# Reading a minibinder's interface with a mycobacterial dihydrolipoamide acyltransferase

The surface our binder covers is part strand and part loop, with greasy side chains set among charged ones. It belongs to dihydrolipoamide acyltransferase from Mycobacterium, and the sequence may represent just one domain.

The target: MSEPILVPRLGLTVEEVTIVEWQVSDGDVVTEGDVIVTVATDKVETEITAPNSGKITIEAKPDDVCEVGTAIGTITE

The starting design, a helical minibinder of 88 residues: DSEAEFDALWDRAKNGDLEARAEVAREMIEKGFYGIEAQFLALDFIEEAGDEERAEKVKELIKKASKENAEKIMAIALEAVDKFFANR

Predicted complex (target, then binder):
Amino acid sequence: MSEPILVPRLGLTVEEVTIVEWQVSDGDVVTEGDVIVTVATDKVETEITAPNSGKITIEAKPDDVCEVGTAIGTITE
Amino acid sequence: DSEAEFDALWDRAKNGDLEARAEVAREMIEKGFYGIEAQFLALDFIEEAGDEERAEKVKELIKKASKENAEKIMAIALEAVDKFFANR
């Protein structure tokens, strides 16, 4: 079963984030709560954690600008 | 509150209405929502309220995702919310 990793809303007026750096590699096995990616808004850089446990497939690349609610990767299993 | 009333509150908060931001922050705290979205909602309120010291503390804590930091951030938010409503 595959679950998307969705961009969270990081502030009331924030509609997008920039991918700074993935802390894990494509195909890695992650545990729910692991830090997986650092993203930036105009205010701060912050860490996103894995919403589920499983194997991560990374879809967004560093410097990509991603809208809130869109998938930046998936976690399978 | 009805869904229409909450949607109106949310819209006011997005537009920088300080009381609406305080109410949103209070709602998140009361419902036990301590995730990253709630943390940034709290920061929005604290910044709009002009509480520079609390805003700086939250900005530093929010950079690193942890349960401990989430709890600290929402405790700071509760202090700011309580101060705001006590002074109305």

On the target, one loop runs from Pro8 to Leu12, and another presents Lys43 and Val44 before entering a strand that carries Thr46 and Glu47. Every structure and binding outcome here is computed, and none has been tested by experiment. Each round makes substitutions in the best binder design so far.

## Asp1→Ser/Leu41→Val/Lys64→His

Is Asp1→Ser/Leu41→Val/Lys64→His predicted to bind more strongly? Yes, and it becomes the best design so far. In a binder loop, His64 trades lysine's salt bridge with target Glu47 for a hydrogen bond and close contact. Binder Val41 touches target Leu12 as leucine did, and position 1 makes no lasting contact. The histidine is a plausible contributor, but it is not isolated.

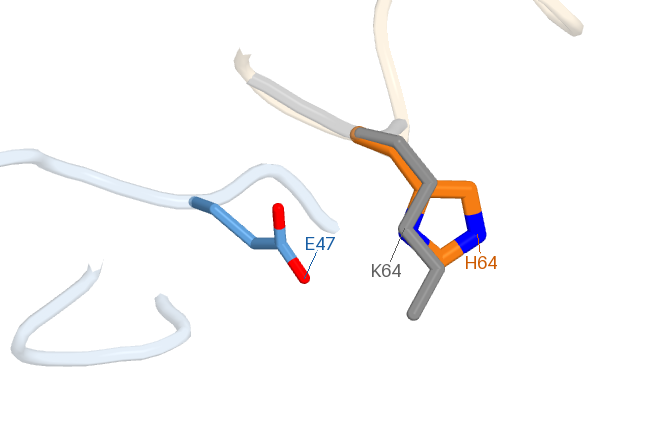
Lys64→His beside target Glu47, with the old side chain gray, the new one orange and the target blue. Each close-up shows one of several predicted models, with close polar atoms joined by dashes; a bond that most other predictions lack is treated as absent in the text.

## Ala4→Glu/His64→Lys/Ala65→Ile

What should we expect from Ala4→Glu/His64→Lys/Ala65→Ile? Binding is likely much impaired. The restored lysine hardly reaches target Glu47, so histidine's hydrogen bond goes unreplaced. Binder Ile65 keeps its backbone bond to that glutamate and adds contact with target Thr49, evidently without compensating. Position 4 stays off the interface.

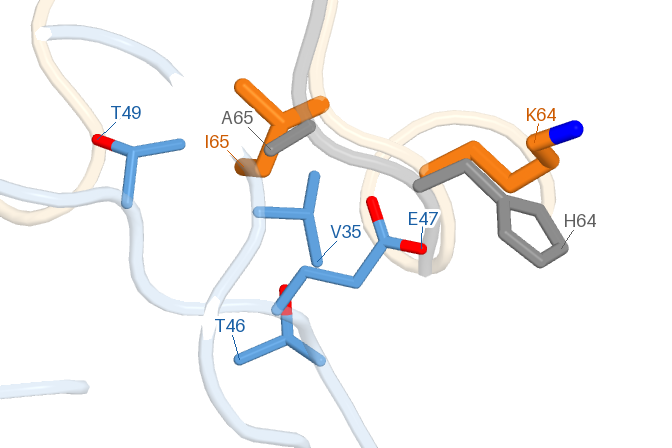
Ala65→Ile and His64→Lys near target Val35, Thr46, Glu47 and Thr49.

## Ile36→Glu/Phe40→Thr

Stronger or weaker with Ile36→Glu/Phe40→Thr? Far weaker, the prediction says. In binder helix 3, Ile36 lay against target Pro8 and Leu10, while Phe40 spanned Leu10, Val44 and Thr46. Glutamate now hydrogen-bonds to target Thr49 and threonine to the Gly11 backbone, but of those nonpolar contacts only threonine's with Leu10 survives. New hydrogen bonds seem poor payment for uncovering a greasy patch.

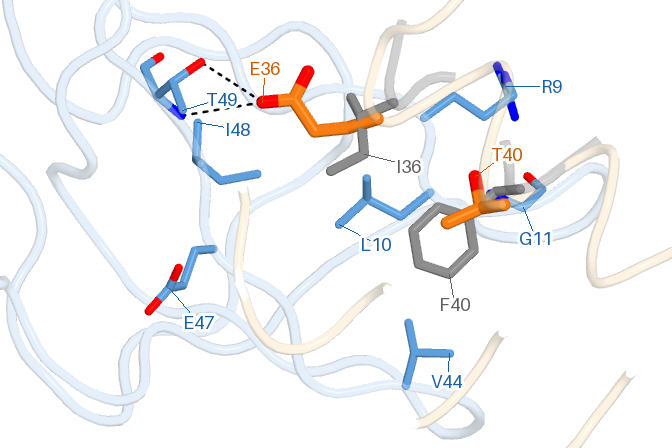
Ile36→Glu and Phe40→Thr with target Leu10, Gly11, Val44 and Thr49.

## Ser2→Pro/Ala65→Pro/Lys83→Glu

Does Ser2→Pro/Ala65→Pro/Lys83→Glu give a stronger binder? No, it is modelled as far weaker. Proline has no backbone NH to donate, and binder position 65 loses its hydrogen bond to target Glu47. Neighboring His64 lets go of that glutamate too. With positions 2 and 83 off the interface, the disturbed loop is the likeliest cause.

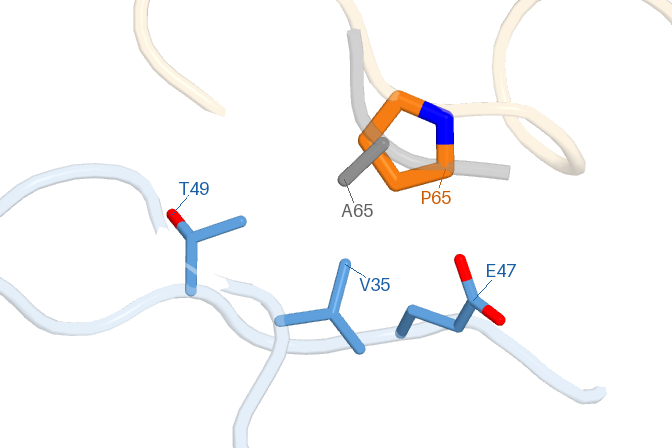
Ala65→Pro near target Val35, Glu47 and Thr49.

## Arg21→Glu/Ile36→Met/Lys63→Met

How should Arg21→Glu/Ile36→Met/Lys63→Met compare with the best design so far? Its binding is likely much worse. Binder Met36 keeps target Leu10 but leaves Pro8 for Thr46, Glu47 and Ile48. Binder Glu21 still meets target Leu12, though with reversed charge, and position 63 only grazes the strand. Reaching more residues need not mean fitting better.

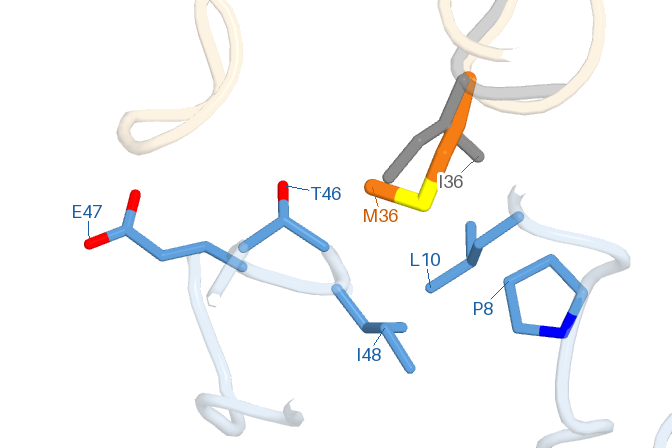
Ile36→Met among target Pro8, Leu10, Thr46, Glu47 and Ile48.

## Arg21→Ala/Glu37→Leu/Asp44→Ala

Which way does Arg21→Ala/Glu37→Leu/Asp44→Ala move binding? Toward far weaker, by prediction, and the binder cannot be placed reliably. Binder Glu37 had hydrogen-bonded to the backbone of target Arg9. Binder Asp44 had done likewise with target Leu12 while pairing with Lys43, and binder Arg21 had leaned on Leu12. Nonpolar side chains cannot make those polar bonds, which may explain the loss.

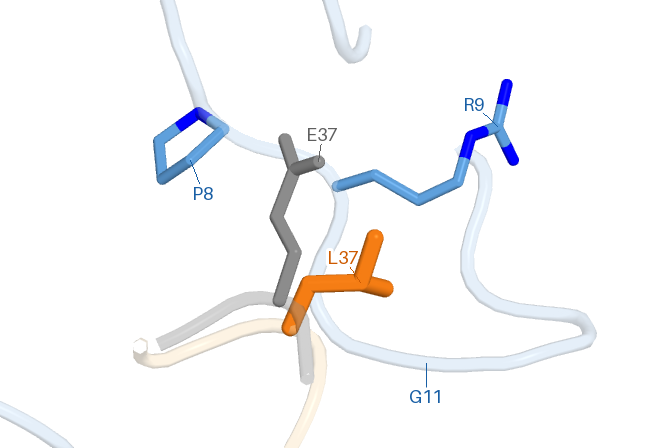
Glu37→Leu with target Pro8, Arg9 and Gly11.

## Ile36→Leu/Phe40→Ser

Is Ile36→Leu/Phe40→Ser expected to strengthen binding? No, it comes out far weaker. Binder Leu36 touches target Leu10 and Thr46 but misses Pro8. Small, polar Ser40 retains only Leu10, giving up the ring's contacts with Val44 and Thr46. The hydrophobic center is probably left underfilled.

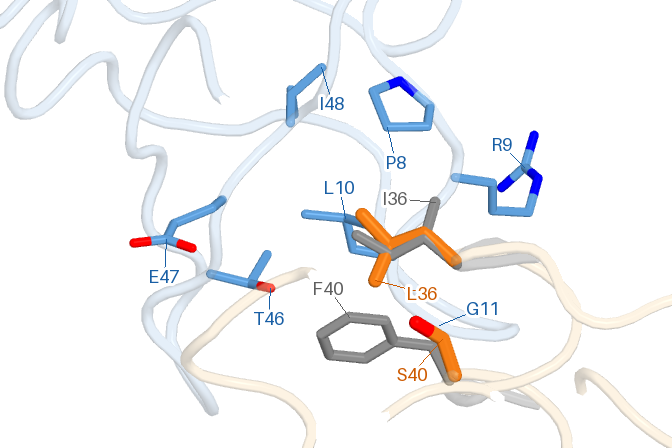
Ile36→Leu and Phe40→Ser near target Pro8, Leu10 and Thr46.

## Glu37→Ser/Phe40→Asn/Lys63→Arg

What is the forecast for Glu37→Ser/Phe40→Asn/Lys63→Arg? Much impaired binding. Binder Ser37 preserves the bond to target Arg9's backbone but no longer nestles against Pro8 and Arg9. Asn40 reaches only target Leu10, and Arg63 remains marginal. Binder Lys59 loses target Val44, as in both earlier rounds that removed Phe40, suggesting that the ring helps seat its neighbors.

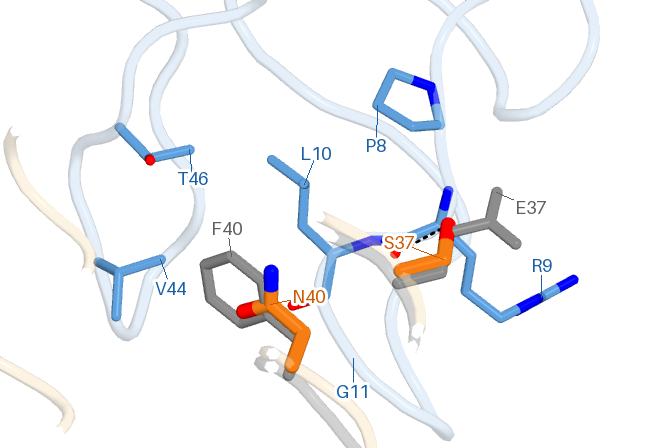
Phe40→Asn and Glu37→Ser with target Pro8, Arg9, Leu10, Val44 and Thr46.

## Lys14→Met/Glu37→Tyr/Asp44→Leu

Would you call Lys14→Met/Glu37→Tyr/Asp44→Leu stronger or weaker? It is predicted far weaker, with no trustworthy bound arrangement. Binder Lys14 had touched target Leu12, and the two acids had gripped the backbone of that same loop. Large replacements fail here as smaller ones did, so the missing carboxylates are a reasonable suspect, though neither is tested alone.

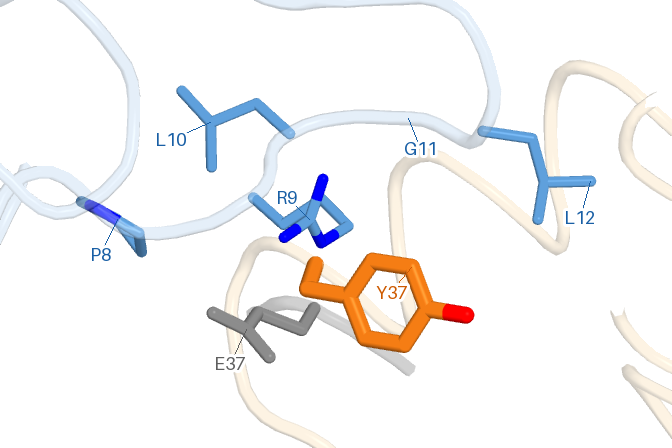
Glu37→Tyr, laid onto the earlier design's pose, beside target Pro8 through Leu12.

## Ala13→Arg/Lys63→Ala

Should Ala13→Arg/Lys63→Ala bind more strongly? No, it is computed to bind about as well, and is not kept. Binder Arg13 touches target Leu12 as alanine did, and position 63 only skims the strand either way. Binder Asp7 and Trp10 gain target Arg9, while Trp10, Arg21 and Val41 lose Leu12. These shifts may cancel, so we continue with only the first round's substitutions.

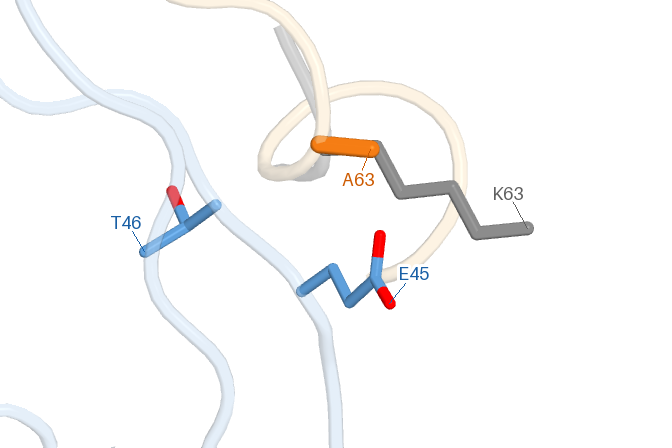
Lys63→Ala near target Glu45 and Thr46.

## Lys14→Glu/Glu37→Gln/His64→Glu

Where does Lys14→Glu/Glu37→Gln/His64→Glu leave binding? Likely impaired. Binder Glu14 gains a salt bridge with target Arg9, but Gln37 loses the bond to that residue's backbone and the contact with Pro8. Binder Glu64 scarcely meets target Glu47, perhaps because like charges repel. The attractive new pair apparently cannot cover those losses.

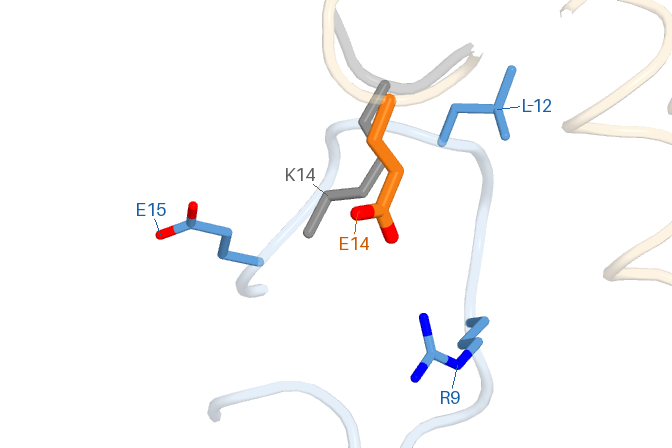
Lys14→Glu with target Arg9, Leu12 and Glu15.

## Tyr34→Thr/Lys59→Phe/Leu78→Lys

Stronger or weaker for Tyr34→Thr/Lys59→Phe/Leu78→Lys? Stronger, by prediction, and all three carry forward. In binder helix 4, Lys59 touched target Val44, whereas phenylalanine covers both Val44 and Lys43. A neutral ring can lie along lysine's hydrocarbon stem without opposing its charge. That may be the gain, although positions 34 and 78, off the interface, could act through the fold.

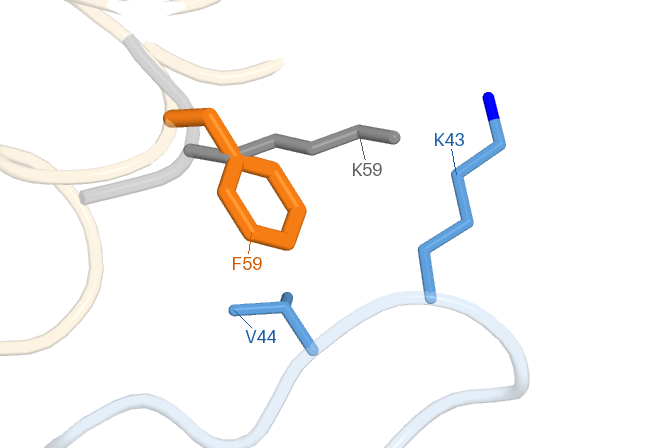
Lys59→Phe against target Lys43 and Val44.

## Phe59→Met/His64→Tyr

Is Phe59→Met/His64→Tyr a stronger binder in the model? No, it binds about as well and is set aside. Binder Met59 still covers target Lys43 and Val44, so aromaticity seems optional there. Tyr64 rests against target Glu47 without histidine's hydrogen bond, hinting that a ring's contact can stand in for it.

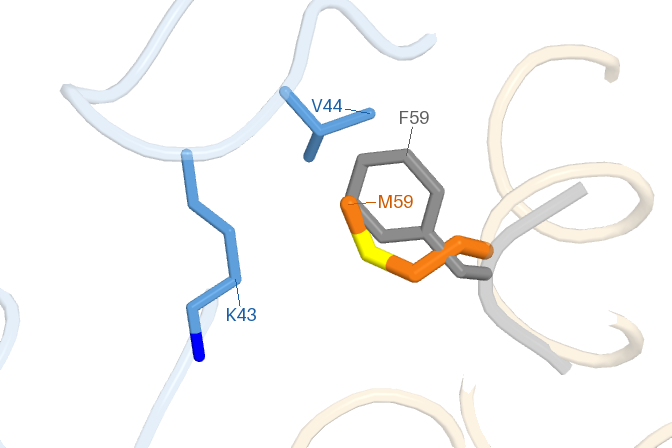
Phe59→Met against target Lys43 and Val44.

## Arg21→Glu/Ile36→Leu

What do we expect of Arg21→Glu/Ile36→Leu? Binding is likely worse. Binder Glu21 retains target Leu12, while Leu36 keeps Leu10 but exchanges Pro8 and Thr46 for Ile48. Every replacement for Ile36 has lost Pro8, so isoleucine's branching may matter. The charge reversal at position 21 could equally share the blame.

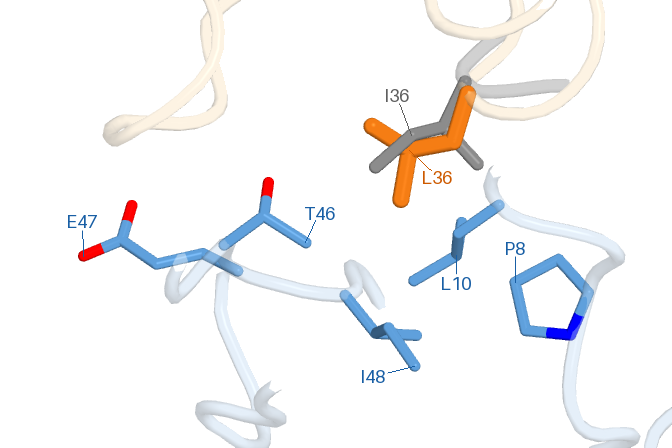
Ile36→Leu among target Pro8, Leu10, Thr46 and Ile48.

## Ala20→Thr/Ile76→Leu

Which word fits Ala20→Thr/Ile76→Leu, stronger or weaker? Stronger is the prediction, and it becomes the best design so far. Neither position, in binder helices 2 and 5, steadily touches the target, so direct contacts cannot explain this. Elsewhere, binder Asp7 pairs with target Arg9, Trp10 gains Arg9 and Gly11, and Lys14 moves away from Arg9's like charge. Helix 1 may be better seated, though similar gains earlier brought no net benefit.

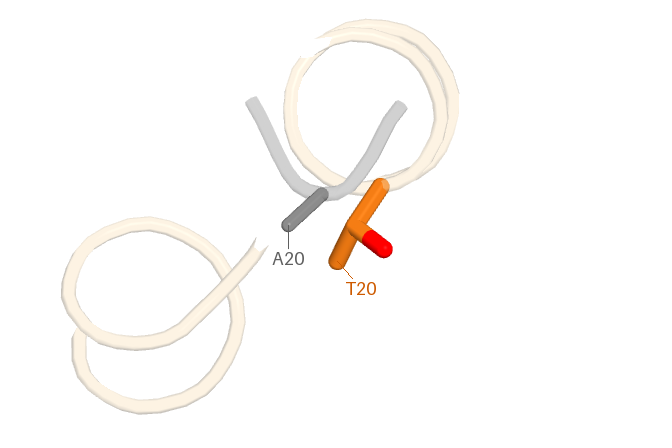
Ala20→Thr, with no target residue close enough to be drawn.

## Phe40→Val/Phe59→Trp/His64→Lys

Does Phe40→Val/Phe59→Trp/His64→Lys raise predicted binding? No, it is far weaker. Binder Val40 holds target Leu10 and Gly11 but falls short of Val44 and Thr46. Bulkier Trp59 keeps target Lys43 yet loses Val44, and Lys64 only brushes target Glu47. Being hydrophobic is apparently not enough without the shape to match.

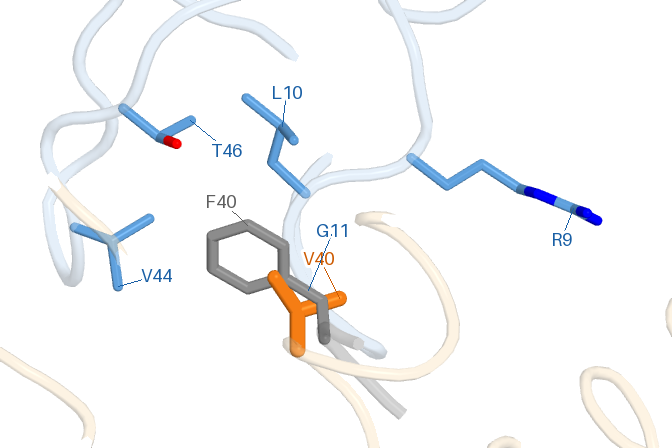
Phe40→Val with target Leu10, Gly11, Val44 and Thr46.

## What this target asks of a binder

The best design overall carries Asp1→Ser/Ala20→Thr/Tyr34→Thr/Leu41→Val/Lys59→Phe/Lys64→His/Ile76→Leu/Leu78→Lys. It is predicted to bind far better than the start, with a confidently modelled interface.

Its sequence: SSEAEFDALWDRAKNGDLETRAEVAREMIEKGFTGIEAQFVALDFIEEAGDEERAEKVFELIKHASKENAEKIMALAKEAVDKFFANR

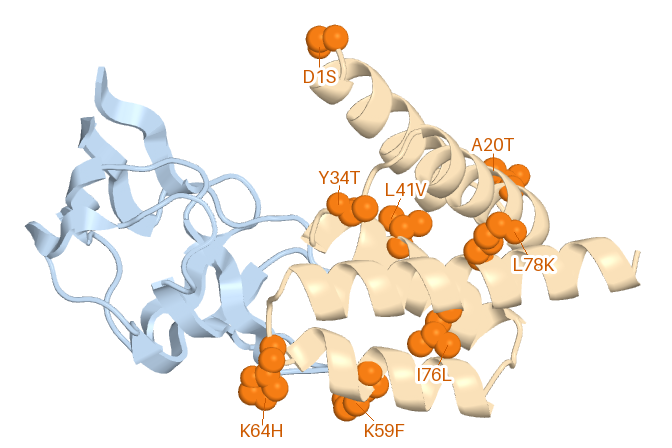
The whole final complex, with the target pale blue, the binder pale orange and side chains that differ from the start as orange spheres.

Because substitutions came in groups, each preference is an inference. The predictions favor a hydrophobic center, with binder Ile36 on target Pro8 and Leu10, and Phe40 reaching from Leu10 to Val44 and Thr46. Beside it, they favor phenylalanine or methionine at binder position 59, over target Lys43 and Val44.

Around that center, they favor acids at binder positions 37 and 44 to hold the backbone of target Arg9 and Leu12 and to pair with Arg9 and Lys43. Binder Asp7 and Glu47 add salt bridges to those same basic residues, while Trp10, Ala13 and Arg21 surround target Leu12. Along the target strand, binder Ile62 and Ala65 supply backbone hydrogen bonds, and histidine or perhaps tyrosine at 64 suits target Glu47.

The predictions argue against shrinking binder Phe40, reshaping Ile36, stripping the acids from 37 and 44, placing a charge at 64 or putting proline at 65. In these models, a new hydrogen bond or salt bridge does not make up for dislodging the contacts that seat the binder.